# Designing a minibinder for signal recognition particle 19 kDa protein

The target is the signal recognition particle 19 kDa protein from an Archaeoglobi archaeon.

Target sequence: MSEMIVYPAYIDATLKKSEGRYIAKRHAVPDPTVEEMMRAAENLGILIEVEREKAYPRQWWKKGRLRVKKTKSKGVVLREIAEEIRKMRAQRS

Starting binder sequence: HHHELELLLDLLDEPELGEEFFDEEDYKGFGMTLEQMKSLIRRARRLKRRGYSDSQIERIMIREIRRRFPHMSDRDVHRLFNMVNMMANQ

Backbone model:
């Protein structure tokens, strides 16, 4: 089974790519939380584990990461998670 | 028949390197073109595919970045490596 780690930084529109953003800003979401990402990954059926105490290097203030099934390429999986968060936020008025 | 597979594997080094995966600031902030950035990522991807360890890749890529961009600060060399390594980790 192929797995990948997903940090909030990977999909964070407020970060530069040099600060850990993996996907382009237009596909990213501002200030994603690990809780939003967890729900998104659950909705997509790919969540394996949540590791709340692990942080992206040098970003101690943004704790948490997911372990997810790598069902598609890294960038596609990340864009799908970001899109799901965007949908979830839009459903909350 | 293996030479055709090698060509296919070389083409597969392009996943997520189209301009739709980058903002202009991602590479211009280091004083480089998108193609220079992609060249570094492709190199790191080839090293990973060939089984080099993380520490070997870091040493090789840091030396390559310093060779290509000799006036880049040590801070920016390491920031660039971290970004390249992140993008190479598919």
């Amino acid at each position: 089974m192929s797995e990948m780690i997903v940090y909030p930084a990977y999909i964070d529109a407020t970060l530069k790519k040099s600060e850990g953003r993996y996907i382009a800003k237009r596909h990213a979401v501002p200030d994603p939380t690990v809780e939003e990402m967890m729900r998104a990954a659950e909705n997509l059926g790919i969540l394996i584990e949540v590791e709340r105490e692990k942080a992206y290097p040098r970003q101690w203030w943004k704790k948490g990461r997911l372990r997810v099934k790598k069902t598609k390429s890294k960038g596609v999986v990340l864009r799908e998670i970001a899109e799901e968060i965007r949908k979830m936020r839009a459903q909350r008025s | 028949h293996h030479h055709e597979l090698e060509l296919l594997l070389d083409l597969l080094d392009e996943p997520e390197l189209g301009e739709e995966f980058f903002d202009e600031e991602d590479y211009k902030g280091f004083g480089m073109t998108l193609e220079q950035m992609k060249s570094l990522i492709r190199r790191a991807r080839r090293l990973k595919r060939r089984g080099y360890s993380d520490s070997q890749i870091e040493r090789i890529m840091i030396r390559e970045i310093r060779r290509r961009f000799p006036h880049m600060s040590d801070r920016d060399v390491h920031r660039l490596f971290n970004m390249v390594n992140m993008m190479a980790n598919q």

All structures and outcomes here are computed predictions, and none has been tested by experiment.

## E16G

What happens when E16, in a binder loop, becomes glycine?

Result: Predicted affinity is about the same, so the starting design stays. E16 hydrogen-bonds to the target's Y22, S73 and G75 backbone, whereas glycine makes no lasting contact. Binder F21 gains packing against target R79, but other contacts are lost, so it is unclear why the mutation costs nothing overall.

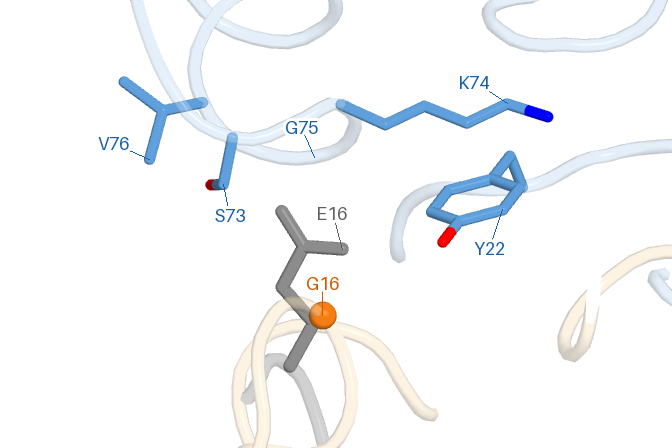
E16G near target Y22, S73 and G75, with the old side chain gray, the new one orange and target residues blue. Only one of the repeated predictions is pictured each time, with dashes for its possible hydrogen bonds; a bond that most other predictions lack is treated as absent in the text.

## M83Y

How does tyrosine fare in place of M83, in the binder's fifth helix?

Result: The candidate is far less likely to bind, by the model. M83 rests against target K17 and S18, and with tyrosine the binder has no reliable placement. A rigid ring probably cannot fit where flexible methionine does.

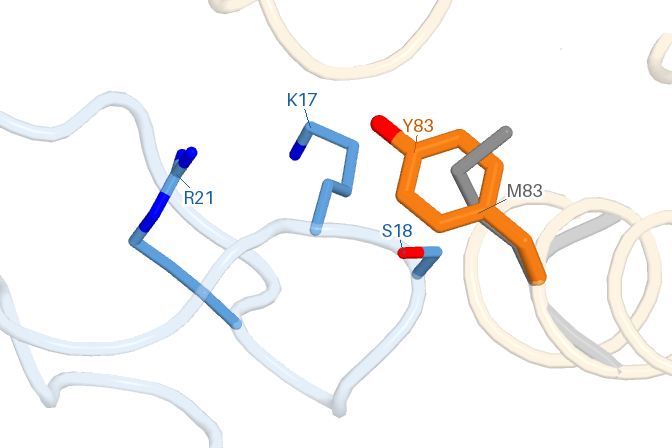
M83Y laid onto the earlier pose, beside target K17, S18 and R21.

## M87F

One turn along that helix, what does phenylalanine do in place of M87?

Result: The modelled interface deteriorates sharply. M87 lies against target K17 and Y22, but the candidate cannot be docked with confidence. Both side chains are hydrophobic, which suggests that shape matters here.

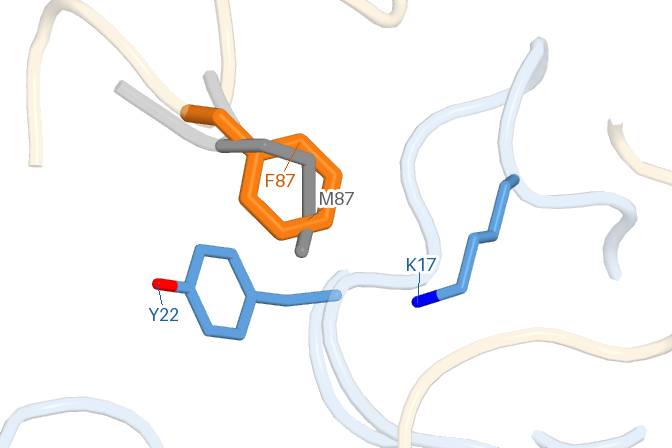
M87F beside target K17 and Y22.

## R79K

What if the binder's R79, also in the fifth helix, becomes lysine?

Result: The candidate is level by the score and is not kept. Arginine hydrogen-bonds to target S18, while lysine only grazes it. That bond seems to contribute little.

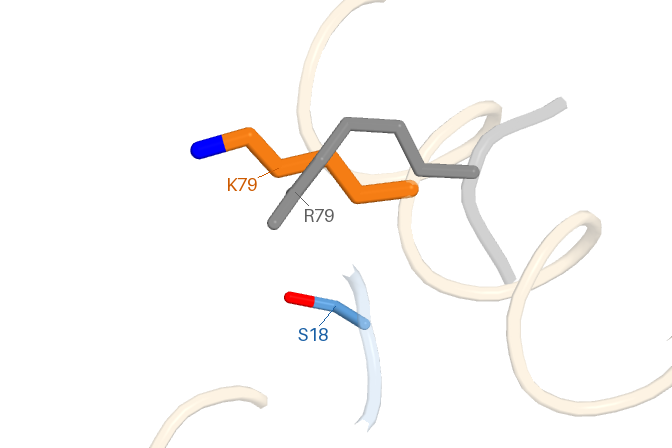
R79K beside target S18.

## M86F

What follows from replacing M86, near the end of this helix, with phenylalanine?

Result: Predicted affinity is lower. M86 nestles against target Y10, G20, R21 and Y22, and the candidate's position on the target becomes uncertain. Methionine may follow this uneven surface better than a flat ring can.

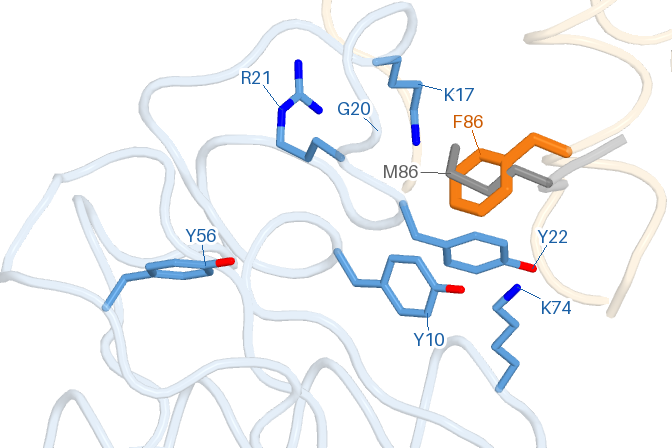
M86F among target Y10, G20, R21 and Y22.

## F21S

Back in the binder's loop, what is the effect of exchanging F21 for serine?

Result: The modelled interface improves, making this the best design so far. Either residue hydrogen-bonds to target K17 through its own backbone, so the differences lie nearby. Binder E20 gains a backbone-to-backbone bond with target A24, and binder E19 takes over its bond to target R26, although binder E25 loses a salt bridge to target R21. A small side chain may let the loop settle more comfortably.

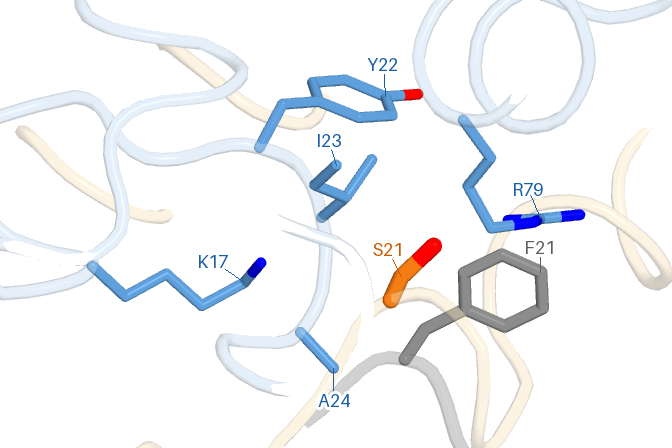
F21S near target K17, A24 and R79.

## E25Q

With F21S in place, how does glutamine compare with E25 in the binder's second helix?

Result: It is greatly inferior by the score. E25 forms a salt bridge with target K25, and the candidate has no dependable bound arrangement. Glutamine is nearly the same size but neutral, pointing to charge as the missing ingredient.

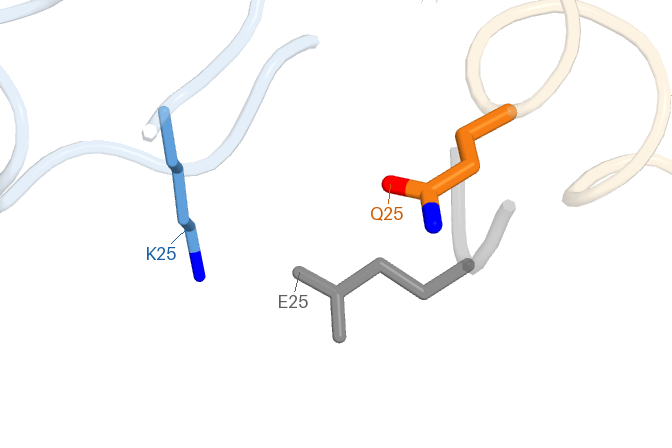
E25Q laid onto the earlier pose, beside target K25.

## D23N

What happens when the binder's loop residue D23 becomes asparagine?

Result: By the model, binding is much less likely. D23 forms a salt bridge with target R21, packs against A24 and K25, and hydrogen-bonds to the K25 backbone. With asparagine, no convincing complex emerges. Similar shape apparently cannot replace a negative charge on this basic patch.

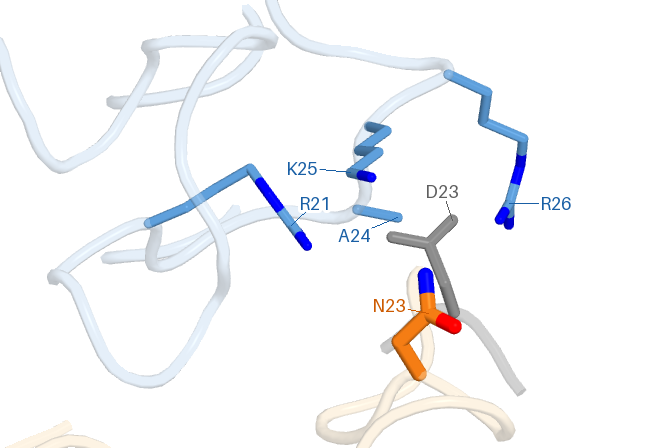
D23N laid onto the earlier pose, near target R21, A24, K25 and R26.

## M86D

How does the binder respond to aspartate in place of M86 in the fifth helix?

Result: Predicted affinity falls. Aspartate gains a hydrogen bond to target Y56 and a salt bridge to R58, but gives up methionine's packing on Y10, G20, R21 and Y22. The new polar contacts seem not to repay that loss.

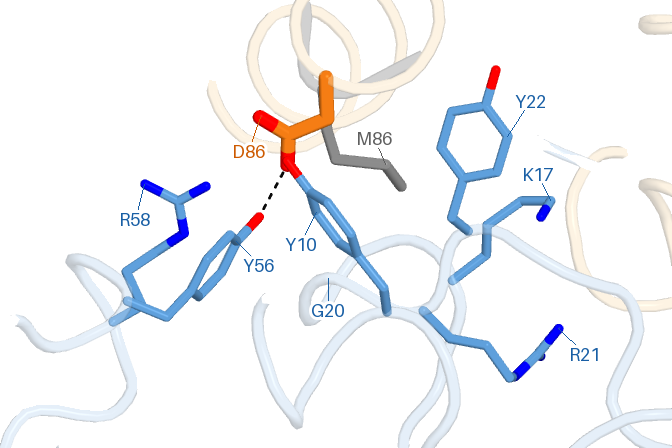
M86D near target Y10, Y22, Y56 and R58.

## N89E

In the binder's C-terminal tail, what comes of changing N89 to glutamate?

Result: The candidate is superior by the score, and N89E joins F21S in the best design so far. Both residues hydrogen-bond to target K74 through their backbone, so the contacts do not explain the gain. A general attraction between glutamate and the lysine-rich surface is plausible.

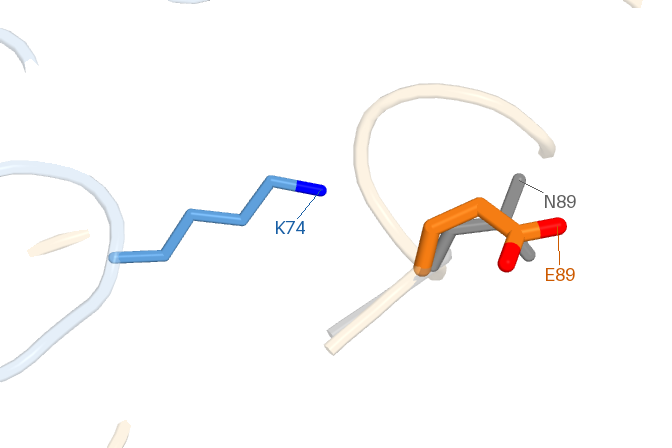
N89E beside target K74.

## E89K

What if that same tail position carries lysine?

Result: The modelled interface deteriorates, and E89 stays. The binder's backbone bond to target K74 persists. Since glutamate outperforms both asparagine and lysine, a preference for negative charge is a reasonable inference.

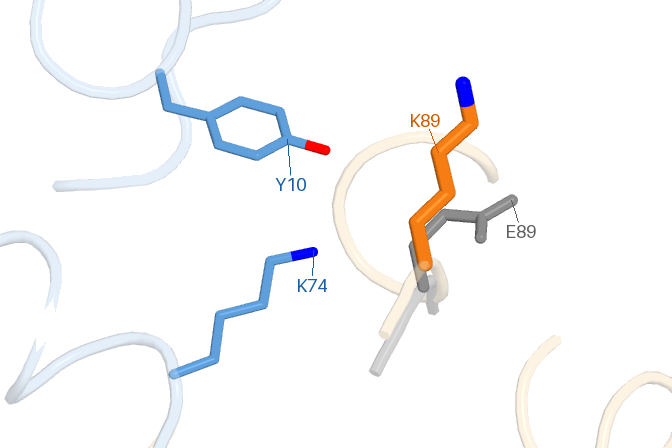
E89K near target Y10 and K74.

## S21F

Now that the tail carries E89, what does returning phenylalanine to loop position 21 do?

Result: Predicted affinity is much lower. The backbone bond to target K17 remains, and the ring adds packing on target G75 and R79. However, binder E19 loses its bond to target R26, and binder E20 loses its links to target R26 and H27. The ring may gain its contacts at the expense of the loop's fit.

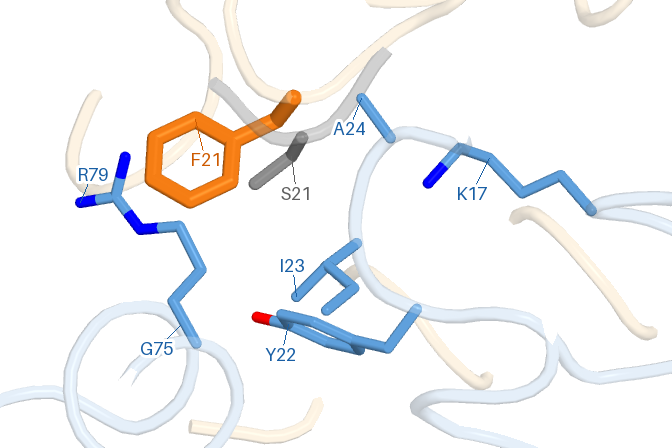
S21F near target K17, G75 and R79.

## D23W

How does tryptophan fare in place of the binder's loop residue D23?

Result: The candidate is far inferior by the score. Where aspartate engages target R21, A24 and K25, tryptophan leaves the binder without a trustworthy placement. Bulk may add to the problem, but asparagine fares very poorly too, so lost charge is the likely common cause.

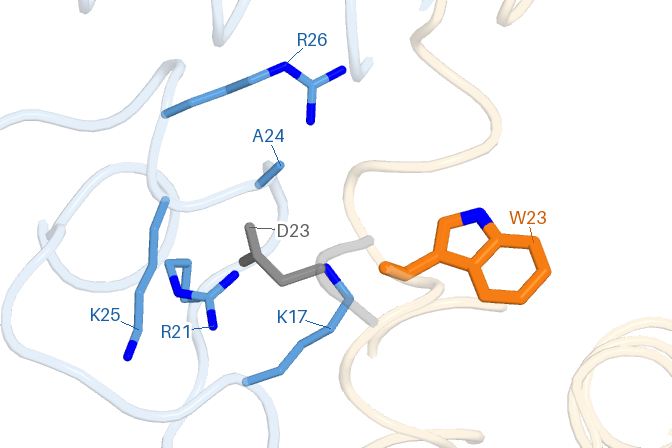
D23W laid onto the earlier pose, near target R21, A24 and K25.

## F22D

Next door in the loop, what happens when F22 becomes aspartate?

Result: The model finds binding far less likely. F22 packs against target K17, and the candidate has no well-defined docking position. Although K17 is positive, its long hydrocarbon stem probably favors a nonpolar partner here. The ring may also support the loop's shape.

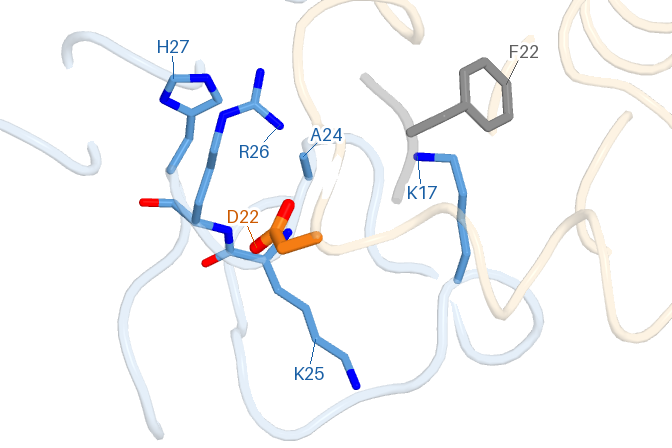
F22D laid onto the earlier pose, near target K17, A24 and R26.

## S21H

What is the effect of histidine in place of the loop's S21?

Result: Predicted affinity drops. Histidine keeps the backbone bond to target K17 and adds a hydrogen bond to target R79, while binder E25 regains its salt bridge to target R21. Yet binder E19 and E20 lose the same contacts with target R26 and H27 as they do with phenylalanine. Both rings trail serine, suggesting that small size is what counts.

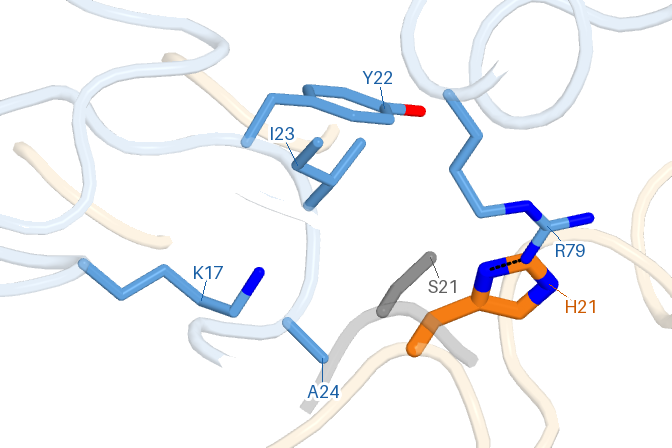
S21H near target K17, A24 and R79.

## M86N

In the fifth helix, how does asparagine compare with M86?

Result: It is inferior by the score. A hydrogen bond to the target's G20 backbone replaces methionine's broad packing. Binder E89 gains a backbone bond to target Y22, but binder E20 loses its contacts with target R26, H27 and R79. Taken with phenylalanine and aspartate, this suggests a site suited to a flexible, nonpolar side chain.

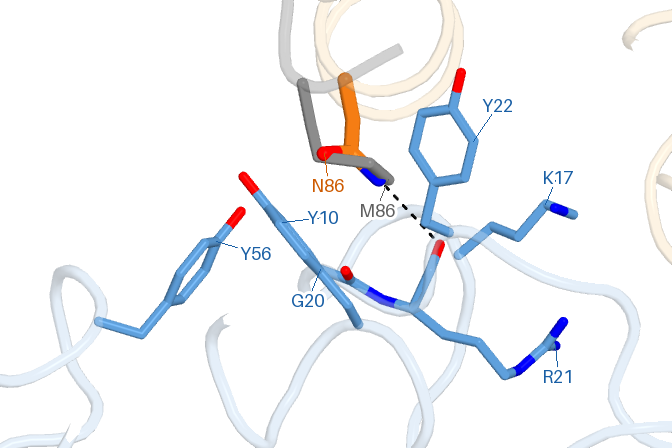
M86N near target Y10, G20, R21 and Y22.

## E16D

What if the binder's loop residue E16 is shortened to aspartate?

Result: Predicted affinity is higher, and E16D is added to the best design so far. Aspartate keeps the hydrogen bonds to target Y22, S73 and the G75 backbone, and adds one to the K74 backbone. Binder E20 loses its contacts with target R26, H27 and R79, but R26 now bonds to the backbone of binder F22 and forms a salt bridge with binder D23.

The shorter acid may fit this site more snugly. Glycine's unchanged outcome, albeit in the starting design, suggests that glutamate gains little net benefit from its bonds.

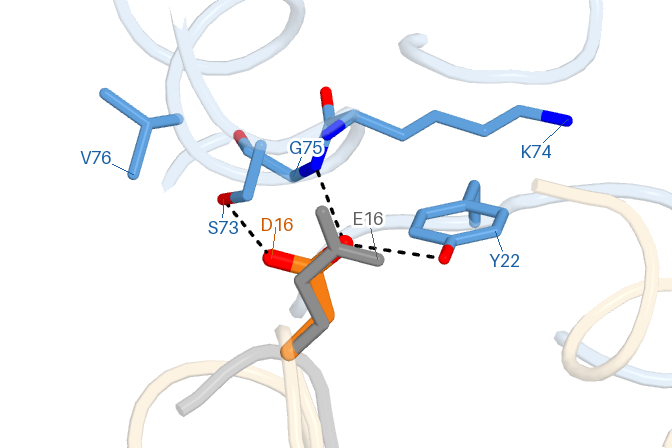
E16D beside target Y22, S73, K74 and G75.

## D26Q

In the binder's second helix, what follows from changing D26 to glutamine?

Result: The modelled interface deteriorates severely. D26 lies against target K17 and forms a salt bridge with R21, and the candidate cannot be placed reliably. Lost charge is the probable cause, though glutamine's extra length could contribute.

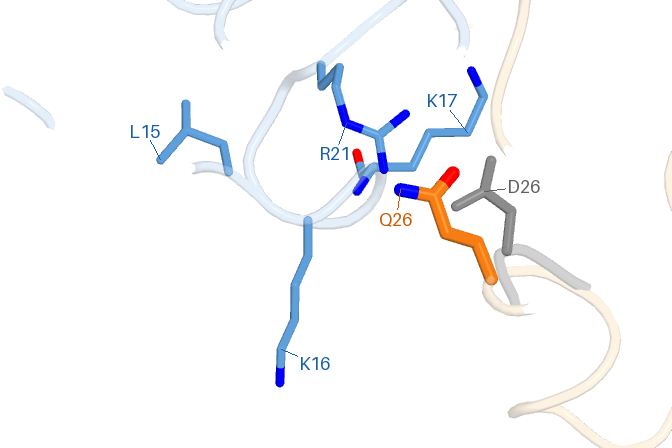
D26Q laid onto the earlier pose, near target K17 and R21.

## E19R

What does reversing the charge of the binder's loop residue E19 do?

Result: The candidate is about as likely to bind, by the model, and the mutation is not carried forward. Glutamate and arginine both hydrogen-bond to target R26 through their backbone, which may be why the side chain matters little.

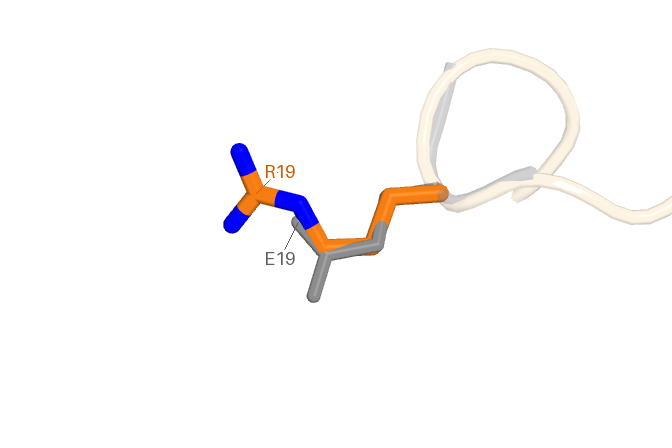
E19R, with no target residue close enough to be drawn.

## The final design

The best design overall is E16D/F21S/N89E. Its predicted affinity is far higher than that of the starting design, and its interface is modelled with confidence.

Final binder sequence: HHHELELLLDLLDEPDLGEESFDEEDYKGFGMTLEQMKSLIRRARRLKRRGYSDSQIERIMIREIRRRFPHMSDRDVHRLFNMVNMMAEQ

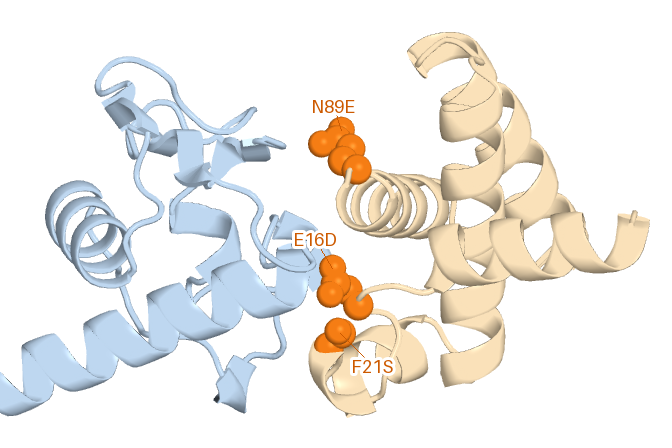
The final complex, with the target pale blue, the binder pale orange and the side chains that differ from the start as orange spheres.

## What this target wants from a binder

The predictions favor acidic side chains facing the target's basic patch at R21, K25 and R26. Binder D23, E25 and D26 supply the salt bridges, and every neutral replacement tried is heavily penalized. Glutamate is also preferred at binder position 89, near target K74, while aspartate at position 16 suits the hydrogen-bonding site around target Y22 and S73 to G75.

They also favor nonpolar packing around target K17 and Y22, provided by binder F22, M83, M86 and M87. Aromatic replacements for these methionines are best avoided, as are short polar residues at 86 and aspartate at 22.

At binder position 21, the model prefers a small serine to a ring, even one that makes extra contacts. Binder positions 19 and 79 tolerate the changes tried and appear to offer more freedom.